# Designing a nanobody against a DUF3291 protein

The target is a DUF3291 domain-containing protein from Pseudomonadota.

Target sequence: MAILAQFDLVKPKHLKSDPRMDGFYSSTAYVNGLADAHPGFIWREVQDNQQLLDELWGEGYLYTLSLWKSPAALKDFLYKTPHNDFRLRGAEWFLPISKPRVVMWWVDEGHIPTLYEAHQRLQLLWEIGPSREAFDLKSSESAMVLS

Starting nanobody, numbered sequentially along the chain: QVQLVESGGGLVQAGDSLRLSCAASGRTFGIKADGWFRQALGKEREFVAVITWESDLTYYTDSVKGRFTISRDNAKNTVYLQMNSLKPEDTAVYYCARMTKPSGGGGLDPEAFDYWGQGTQVTVSS

The predicted pose of the binder on its target:
Amino acid sequence: MAILAQFDLVKPKHLKSDPRMDGFYSSTAYVNGLADAHPGFIWREVQDNQQLLDELWGEGYLYTLSLWKSPAALKDFLYKTPHNDFRLRGAEWFLPISKPRVVMWWVDEGHIPTLYEAHQRLQLLWEIGPSREAFDLKSSESAMVLS
Amino acid sequence: QVQLVESGGGLVQAGDSLRLSCAASGRTFGIKADGWFRQALGKEREFVAVITWESDLTYYTDSVKGRFTISRDNAKNTVYLQMNSLKPEDTAVYYCARMTKPSGGGGLDPEAFDYWGQGTQVTVSS
């Protein structure tokens, strides 16, 4: 059965030590707990891979990398749980990115995605647009034929 | 207007290497990606490899990963497919294709590519 992988890239406006970021950093454990408890959640990256992230994207980014049972489950987490309150505050904490910053793709059960894999998928989405190999939340309905 | 002309096909034995070339002429702006497709007798045209214009990102179908390499020489306006460790299953007509329009969600499907070469035959004997 195919599993949904999701990578989300953000660029903080300020350093972690800046009080203007307190709302974001003080909430991360709570938000991760919401994801962990969601019935459609499978896995998320918890290791600090900042050095590799810097190599692939340049300095100043943060990311999430996670696995979900389906696009519907991910949408439910994003919009239908208290996560939505934090999502709506994103402009307080993050710079806008002119290109897509969220990419999804399908993986086999038991596969653990890597940052290299996520980088390739996001670049495909940026350069050629949505496909079965790399899609965004908006196009995830048309990508349903993939699984 | 874009014209794509493939060359380098032929008859080889399993385990051999071949290098396909795709010489492009005409329009050189608005290019999103160049790719290779193949069509075996009695089968549908299938994606083989793509190289993106902006970052030279490469992507391959699973059956050729580690054996085939796509590359581009901008000075010669030419795209290459280096095919190593060829198998009889690689026997097909190979087509060069160029994407210059938004994919419309089709991504790496043949419908996303708006210019095509005439094809070059690759035959791999055991």

All structures and binding effects here are computed, and however reasonable they look, none has been measured.

## CDR1 and CDR3 near target I128

In the starting nanobody, our first reference, K32 in CDR1 grazes target E127 and M99 in CDR3 rests against target I128. What does K32T + M99R do?

Prediction: The design is far less likely to bind, by the model, and has no reliable pose. A charged arginine may suit the hydrophobic I128 poorly, though either mutation could be responsible.

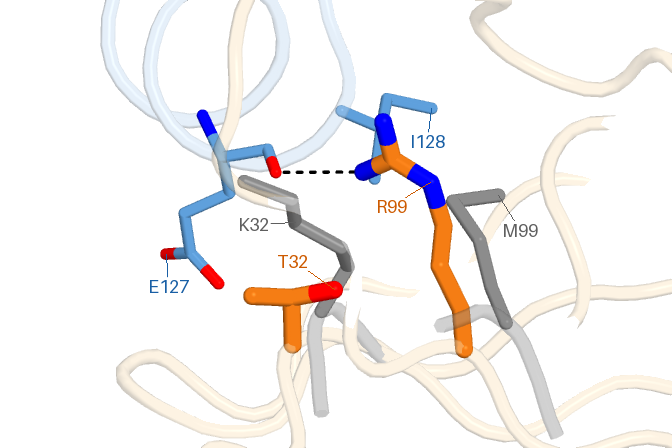
K32T + M99R near target E127 and I128, with old side chains in gray, new ones in orange and target residues in blue. Dashes in these pictures mark polar contacts in a single prediction; only those that persist from model to model count as bonds in the text.

What if only K32, with its light touch on target E127, is changed, as K32A?

Prediction: Affinity is expected to rise, and this design becomes the reference. A32 still only grazes the target, but in CDR3, P102 now meets target E127 and I128, and G106 forms a backbone hydrogen bond with target P130. Binder D109 loses its salt bridge to target R132. The smaller side chain may give CDR3 room to settle.

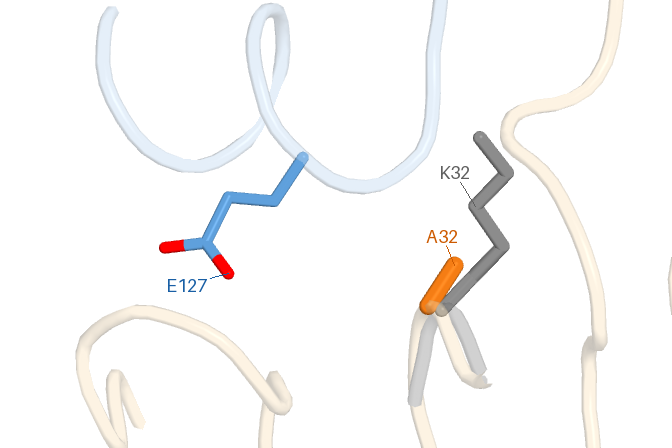
K32A beside target E127.

Can glutamine take over the contact with target I128, in M99Q?

Prediction: The mutation is computed to be strongly unfavorable, leaving no dependable pose. Glutamine is close to methionine in size but polar, which suggests that this position needs hydrophobic character.

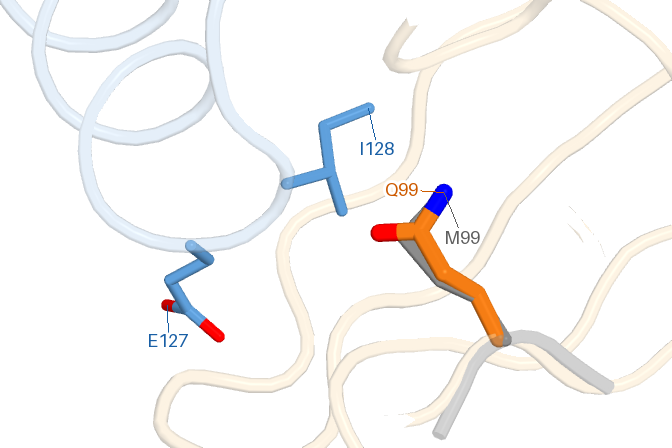
M99Q with target E127 and I128.

Binder G106 bonds to the backbone of target P130, and L108 lies against target I128 and E133. How does G106F + L108F fare?

Prediction: A large loss of affinity is expected. F108 keeps the leucine's partners and adds target L124, but F106 has no stable contact, and CDR2 loses its hold on target Q120. The rings may be too bulky for this loop.

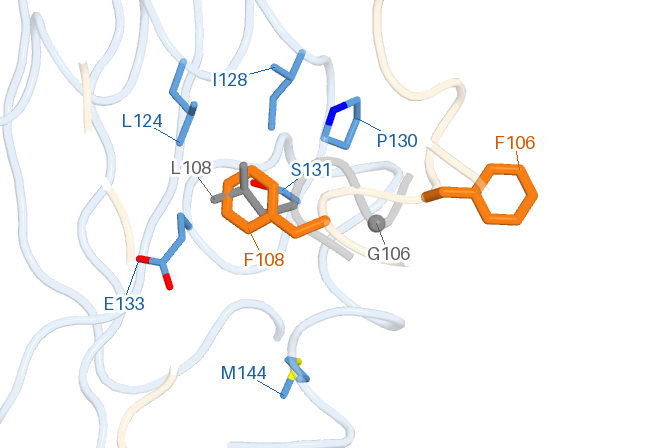
G106F + L108F with target L124, I128, P130, S131, E133 and M144.

## The target helix and the loop after it

L57 in CDR2 lies along the target helix, against Q120, Q123 and L124. What follows from L57N?

Prediction: By the model, binding becomes much less likely, and no pose is trustworthy. Asparagine could in principle hydrogen-bond to the glutamines, but nonpolar cover for target L124 seems to matter more.

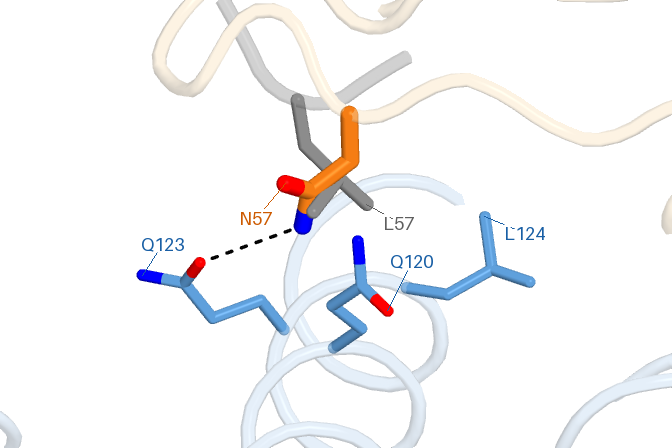
L57N facing target Q120, Q123 and L124.

G104 and G105 in CDR3 only brush target P130. What happens with G104R + G105L?

Prediction: The pair is computed to be favorable and joins K32A in the reference. L105 reaches target S142, while R104 still only brushes P130. Binder L108 adds target S131 and the D109 salt bridge returns, although T58 and Y59 let go of target Q120. The added contact surface or a less flexible loop may explain the gain.

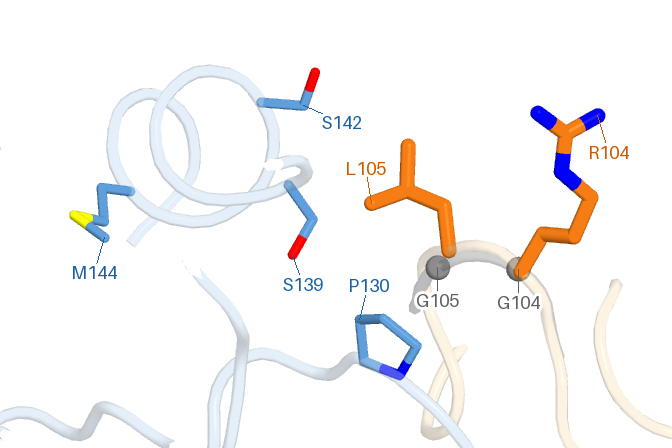
G104R + G105L with target P130, S139, S142 and M144.

Binder A32 skims target E127 and I128, while Y59 in CDR2 covers target L124 and E133. What is the effect of A32Y + Y59R?

Prediction: Affinity is expected to fall sharply, and the model finds no convincing pose. Tyrosine may crowd position 32, or arginine may be a poor cover for L124 despite the acidic E133 nearby.

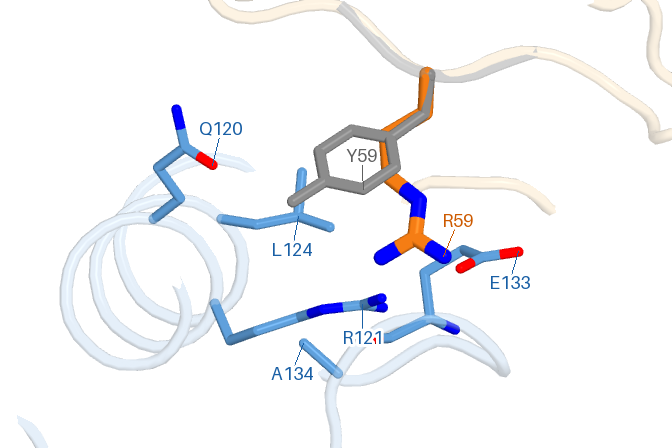
Y59R, overlaid on the reference pose, with target Q120, R121, L124, E133 and A134.

Binder R104 has only a glancing contact with target P130. How does R104Y compare?

Prediction: This design is much less likely to bind, by the model. The ring does settle against P130, but binder L105 leaves target S142, G106 loses its backbone bond and L108 leaves target S131. The new contact apparently comes at the cost of the loop's wider fit.

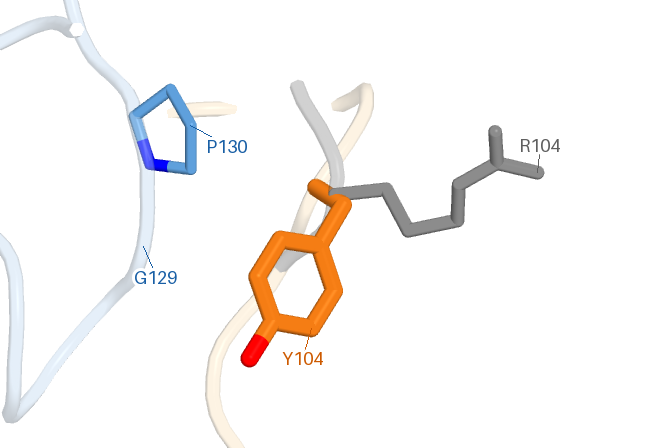
R104Y near target G129 and P130.

Binder Y59 sits against target L124 and E133, and G107 hydrogen-bonds to target P130 backbone to backbone. What does Y59H + G107V bring?

Prediction: The combination is computed to be highly unfavorable, with no credible pose. Histidine offers less hydrophobic surface, and valine may prevent a backbone shape that glycine allows. Their effects cannot be separated here.

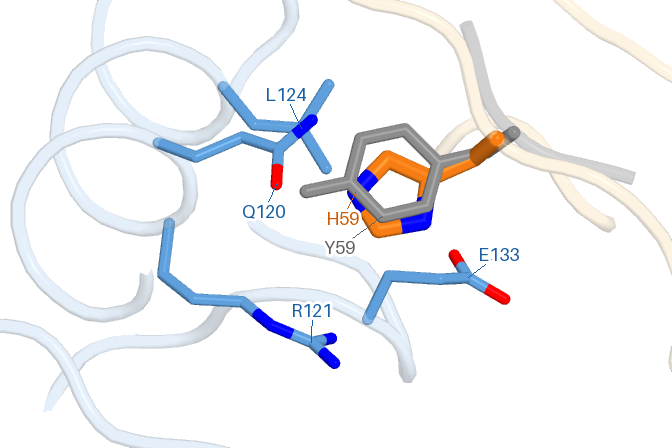
Y59H with target Q120, R121, L124 and E133.

## Around target E127

E54 in CDR2 touches target E127 and hydrogen-bonds to it through the backbone. What does the charge reversal E54K do?

Prediction: Affinity is expected to stay about the same, so the reference stands. K54 keeps the same contacts but lies near the like charge of target K99. A backbone bond is available to either residue, which may explain the tolerance.

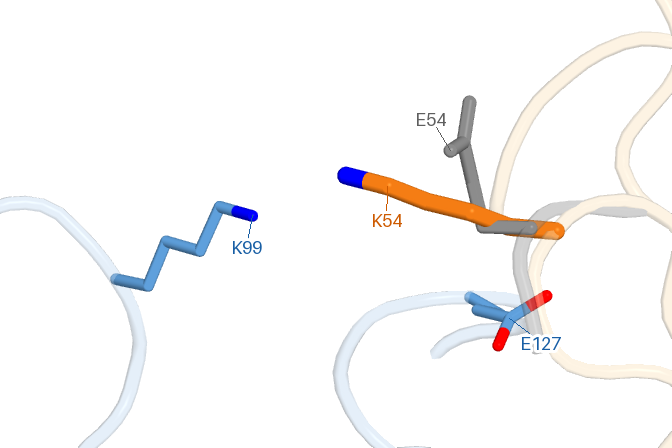
E54K with target K99 and E127.

Binder S55 hydrogen-bonds to target Q123 and E127 and also holds E127 through a backbone bond. What about S55E?

Prediction: The model makes binding less likely. E55 keeps the backbone bond and touches Q123, but the side-chain hydrogen bonds vanish, and binder E54 now sits close to the like-charged E127. Replacing a hydroxyl donor with an acid probably suits this acidic spot badly.

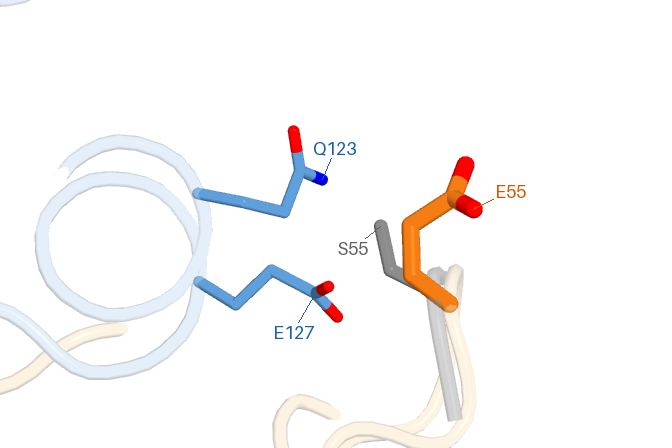
S55E beside target Q123 and E127.

In CDR3, P102 rests on target E127 and I128, and L105 on target S142. How does P102V + L105E turn out?

Prediction: The pair is expected to reduce affinity greatly, and no reliable pose emerges. Losing proline may loosen the loop, and glutamate puts a charge where a nonpolar side chain made contact. Either could be the cause.

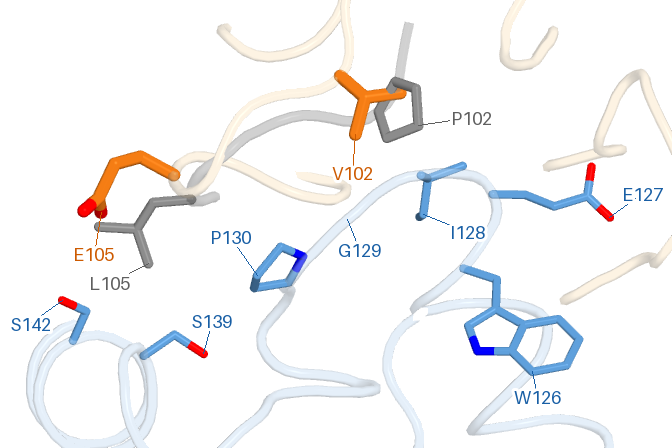
P102V + L105E with target W126, E127, I128, G129, P130, S139 and S142.

Binder L57 meets target Q120, Q123 and L124, and Y59 meets target L124 and E133. What comes of L57R + Y59L?

Prediction: The result is computed to be very unfavorable. R57 touches Q120 and hydrogen-bonds to Q123 but leaves L124, while L59 keeps the tyrosine's partners. CDR3 also loses contacts with target P130, E133 and S142. The new hydrogen bond seemingly cannot repay the lost packing.

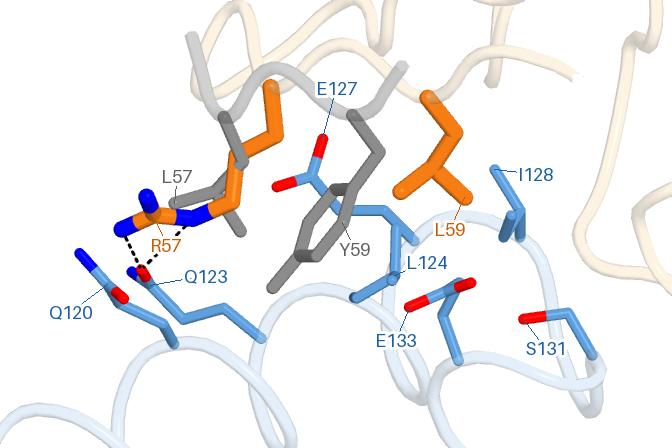
L57R + Y59L with target Q120, Q123, L124, E127, I128, S131 and E133.

With E54 against target E127, and L57 against target Q120, Q123 and L124, what does E54K + L57I do?

Prediction: This design is more likely to bind, by the model, and both mutations enter the reference. Each position keeps its partners. Binder T58 regains its backbone bond to target Q120 and Y59 reaches target R121, while the L108 contact with target S131 and the D109 salt bridge are lost. Since E54K alone was neutral, isoleucine probably drives the gain, perhaps by seating CDR2 better on the helix.

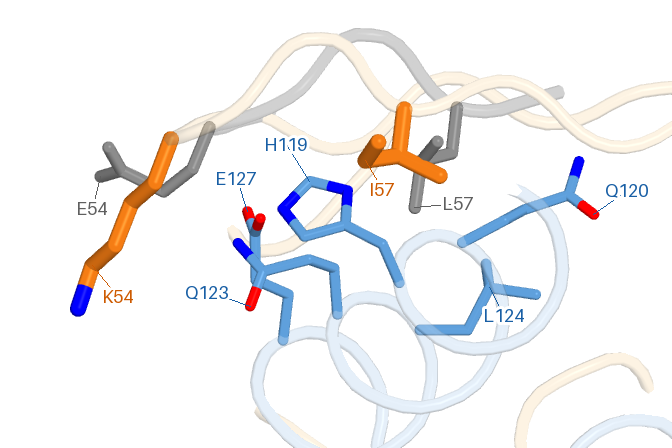
E54K + L57I with target H119, Q120, Q123, L124 and E127.

T52 in CDR2 presses against target E127 and hydrogen-bonds to it. What is the effect of T52W?

Prediction: A steep drop in affinity is expected, with no dependable pose. Tryptophan removes the hydroxyl and is probably too large for this space.

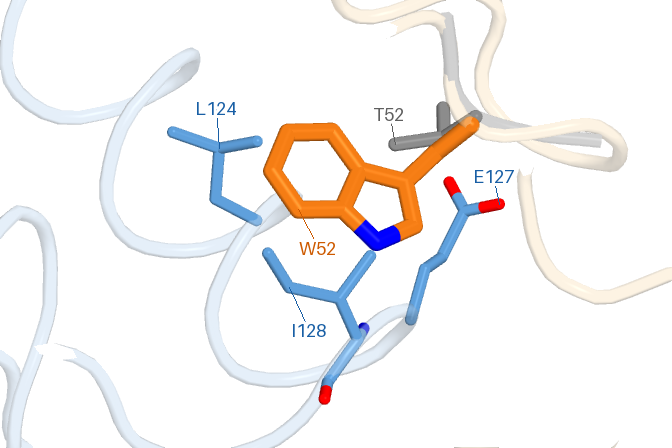
T52W, overlaid on the reference pose, with target L124, E127 and I128.

## Between target I128 and E133

V50 in CDR2 lightly touches target L124, and L108 in CDR3 lies against target I128 and E133. How does V50A + L108Q fare?

Prediction: Binding is far less likely, by the model. A50 has no stable contact, and Q108 shifts to target S131. Binder D62 and K65 form salt bridges with target R132 and E133, respectively, but contacts with target Q120, R121 and M144 are lost. The nanobody may have shifted as its hydrophobic packing thinned.

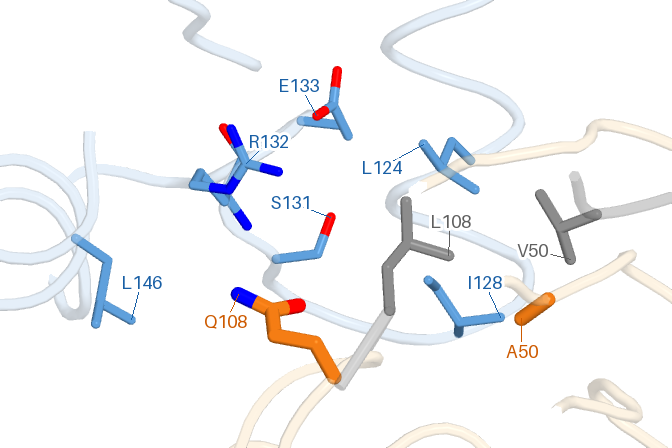
V50A + L108Q with target L124, I128, S131, R132, E133 and L146.

Binder M99 contacts target I128, and G107 bonds to the backbone of target P130. What happens with M99Q + G107A?

Prediction: These mutations are computed to be strongly unfavorable together. Q99 still touches I128, and A107 keeps the backbone bond while adding target I128 and G129. The contacts do not explain the loss, but the earlier result for M99Q alone makes glutamine the likelier cause.

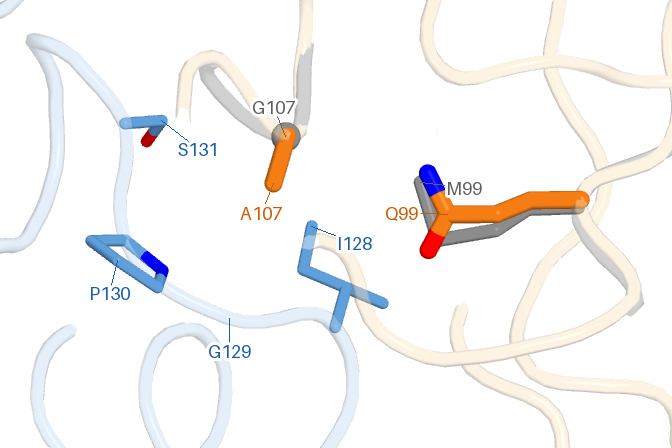
M99Q + G107A with target I128, G129, P130 and S131.

Binder R104 grazes target P130, while L108 sits against target I128 and E133. What does R104K + L108V do?

Prediction: The design is expected to lose much of its affinity. K104 grazes P130 as before, V108 only skims target I128, S131 and E133, and binder Y59 leaves target R121. Valine may be too short, although a cost from lysine cannot be excluded.

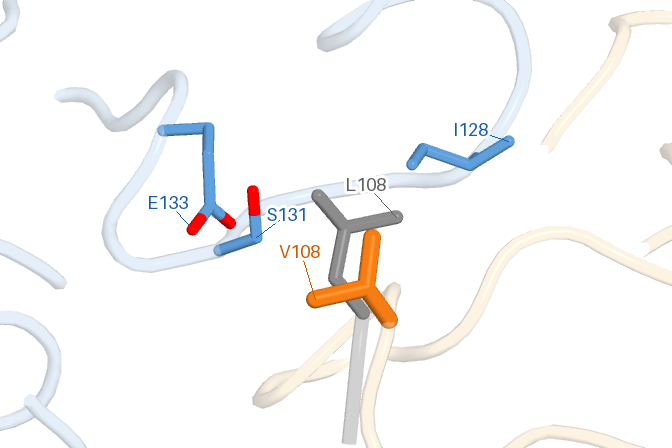
L108V with target I128, S131 and E133.

## What this target wants from a binder

The best design carries K32A + E54K + L57I + G104R + G105L. It is far more likely to bind than the starting nanobody, by the model, though its predicted interface is only moderately certain.

Final sequence: QVQLVESGGGLVQAGDSLRLSCAASGRTFGIAADGWFRQALGKEREFVAVITWKSDITYYTDSVKGRFTISRDNAKNTVYLQMNSLKPEDTAVYYCARMTKPSRLGGLDPEAFDYWGQGTQVTVSS

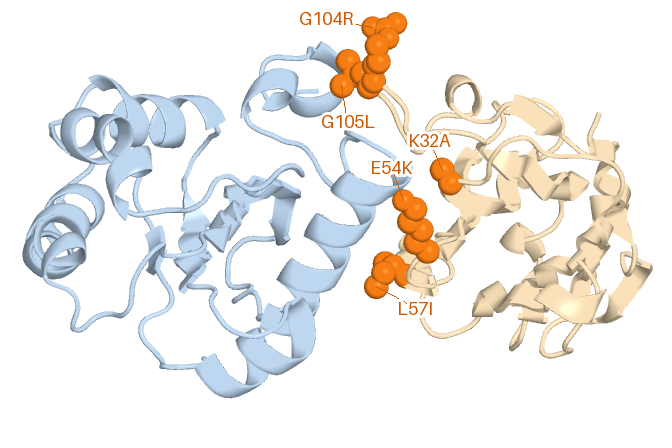
The whole final complex, with the target in pale blue, the binder in pale orange and side chains that differ from the start as orange spheres.

The predictions favor a CDR2 that surrounds target E127 with hydrogen bonds, from the small hydroxyl side chains of T52 and S55 and through backbone bonds at positions 53 to 55. Position 54 accepts either charge. Along the target helix, they favor a branched hydrophobic residue at 57, best as isoleucine, with Y59 beside it over target L124.

In CDR3, they favor nonpolar M99, P102 and L108 around target I128, and glycines at 106 and 107 for backbone bonds to target P130. The R104 and L105 pair is also favored, with the leucine reaching target S142 and M144. In CDR1, alanine is preferred to lysine at 32.

The predictions argue against polar replacements at 57 and 99, an acid at 55, and large rings at 52 and 104. Changes at 59, 102 and 106 to 108 were tested only in pairs, so the case for keeping those residues is less certain. Added salt bridges or hydrogen bonds did not rescue designs that gave up hydrophobic packing.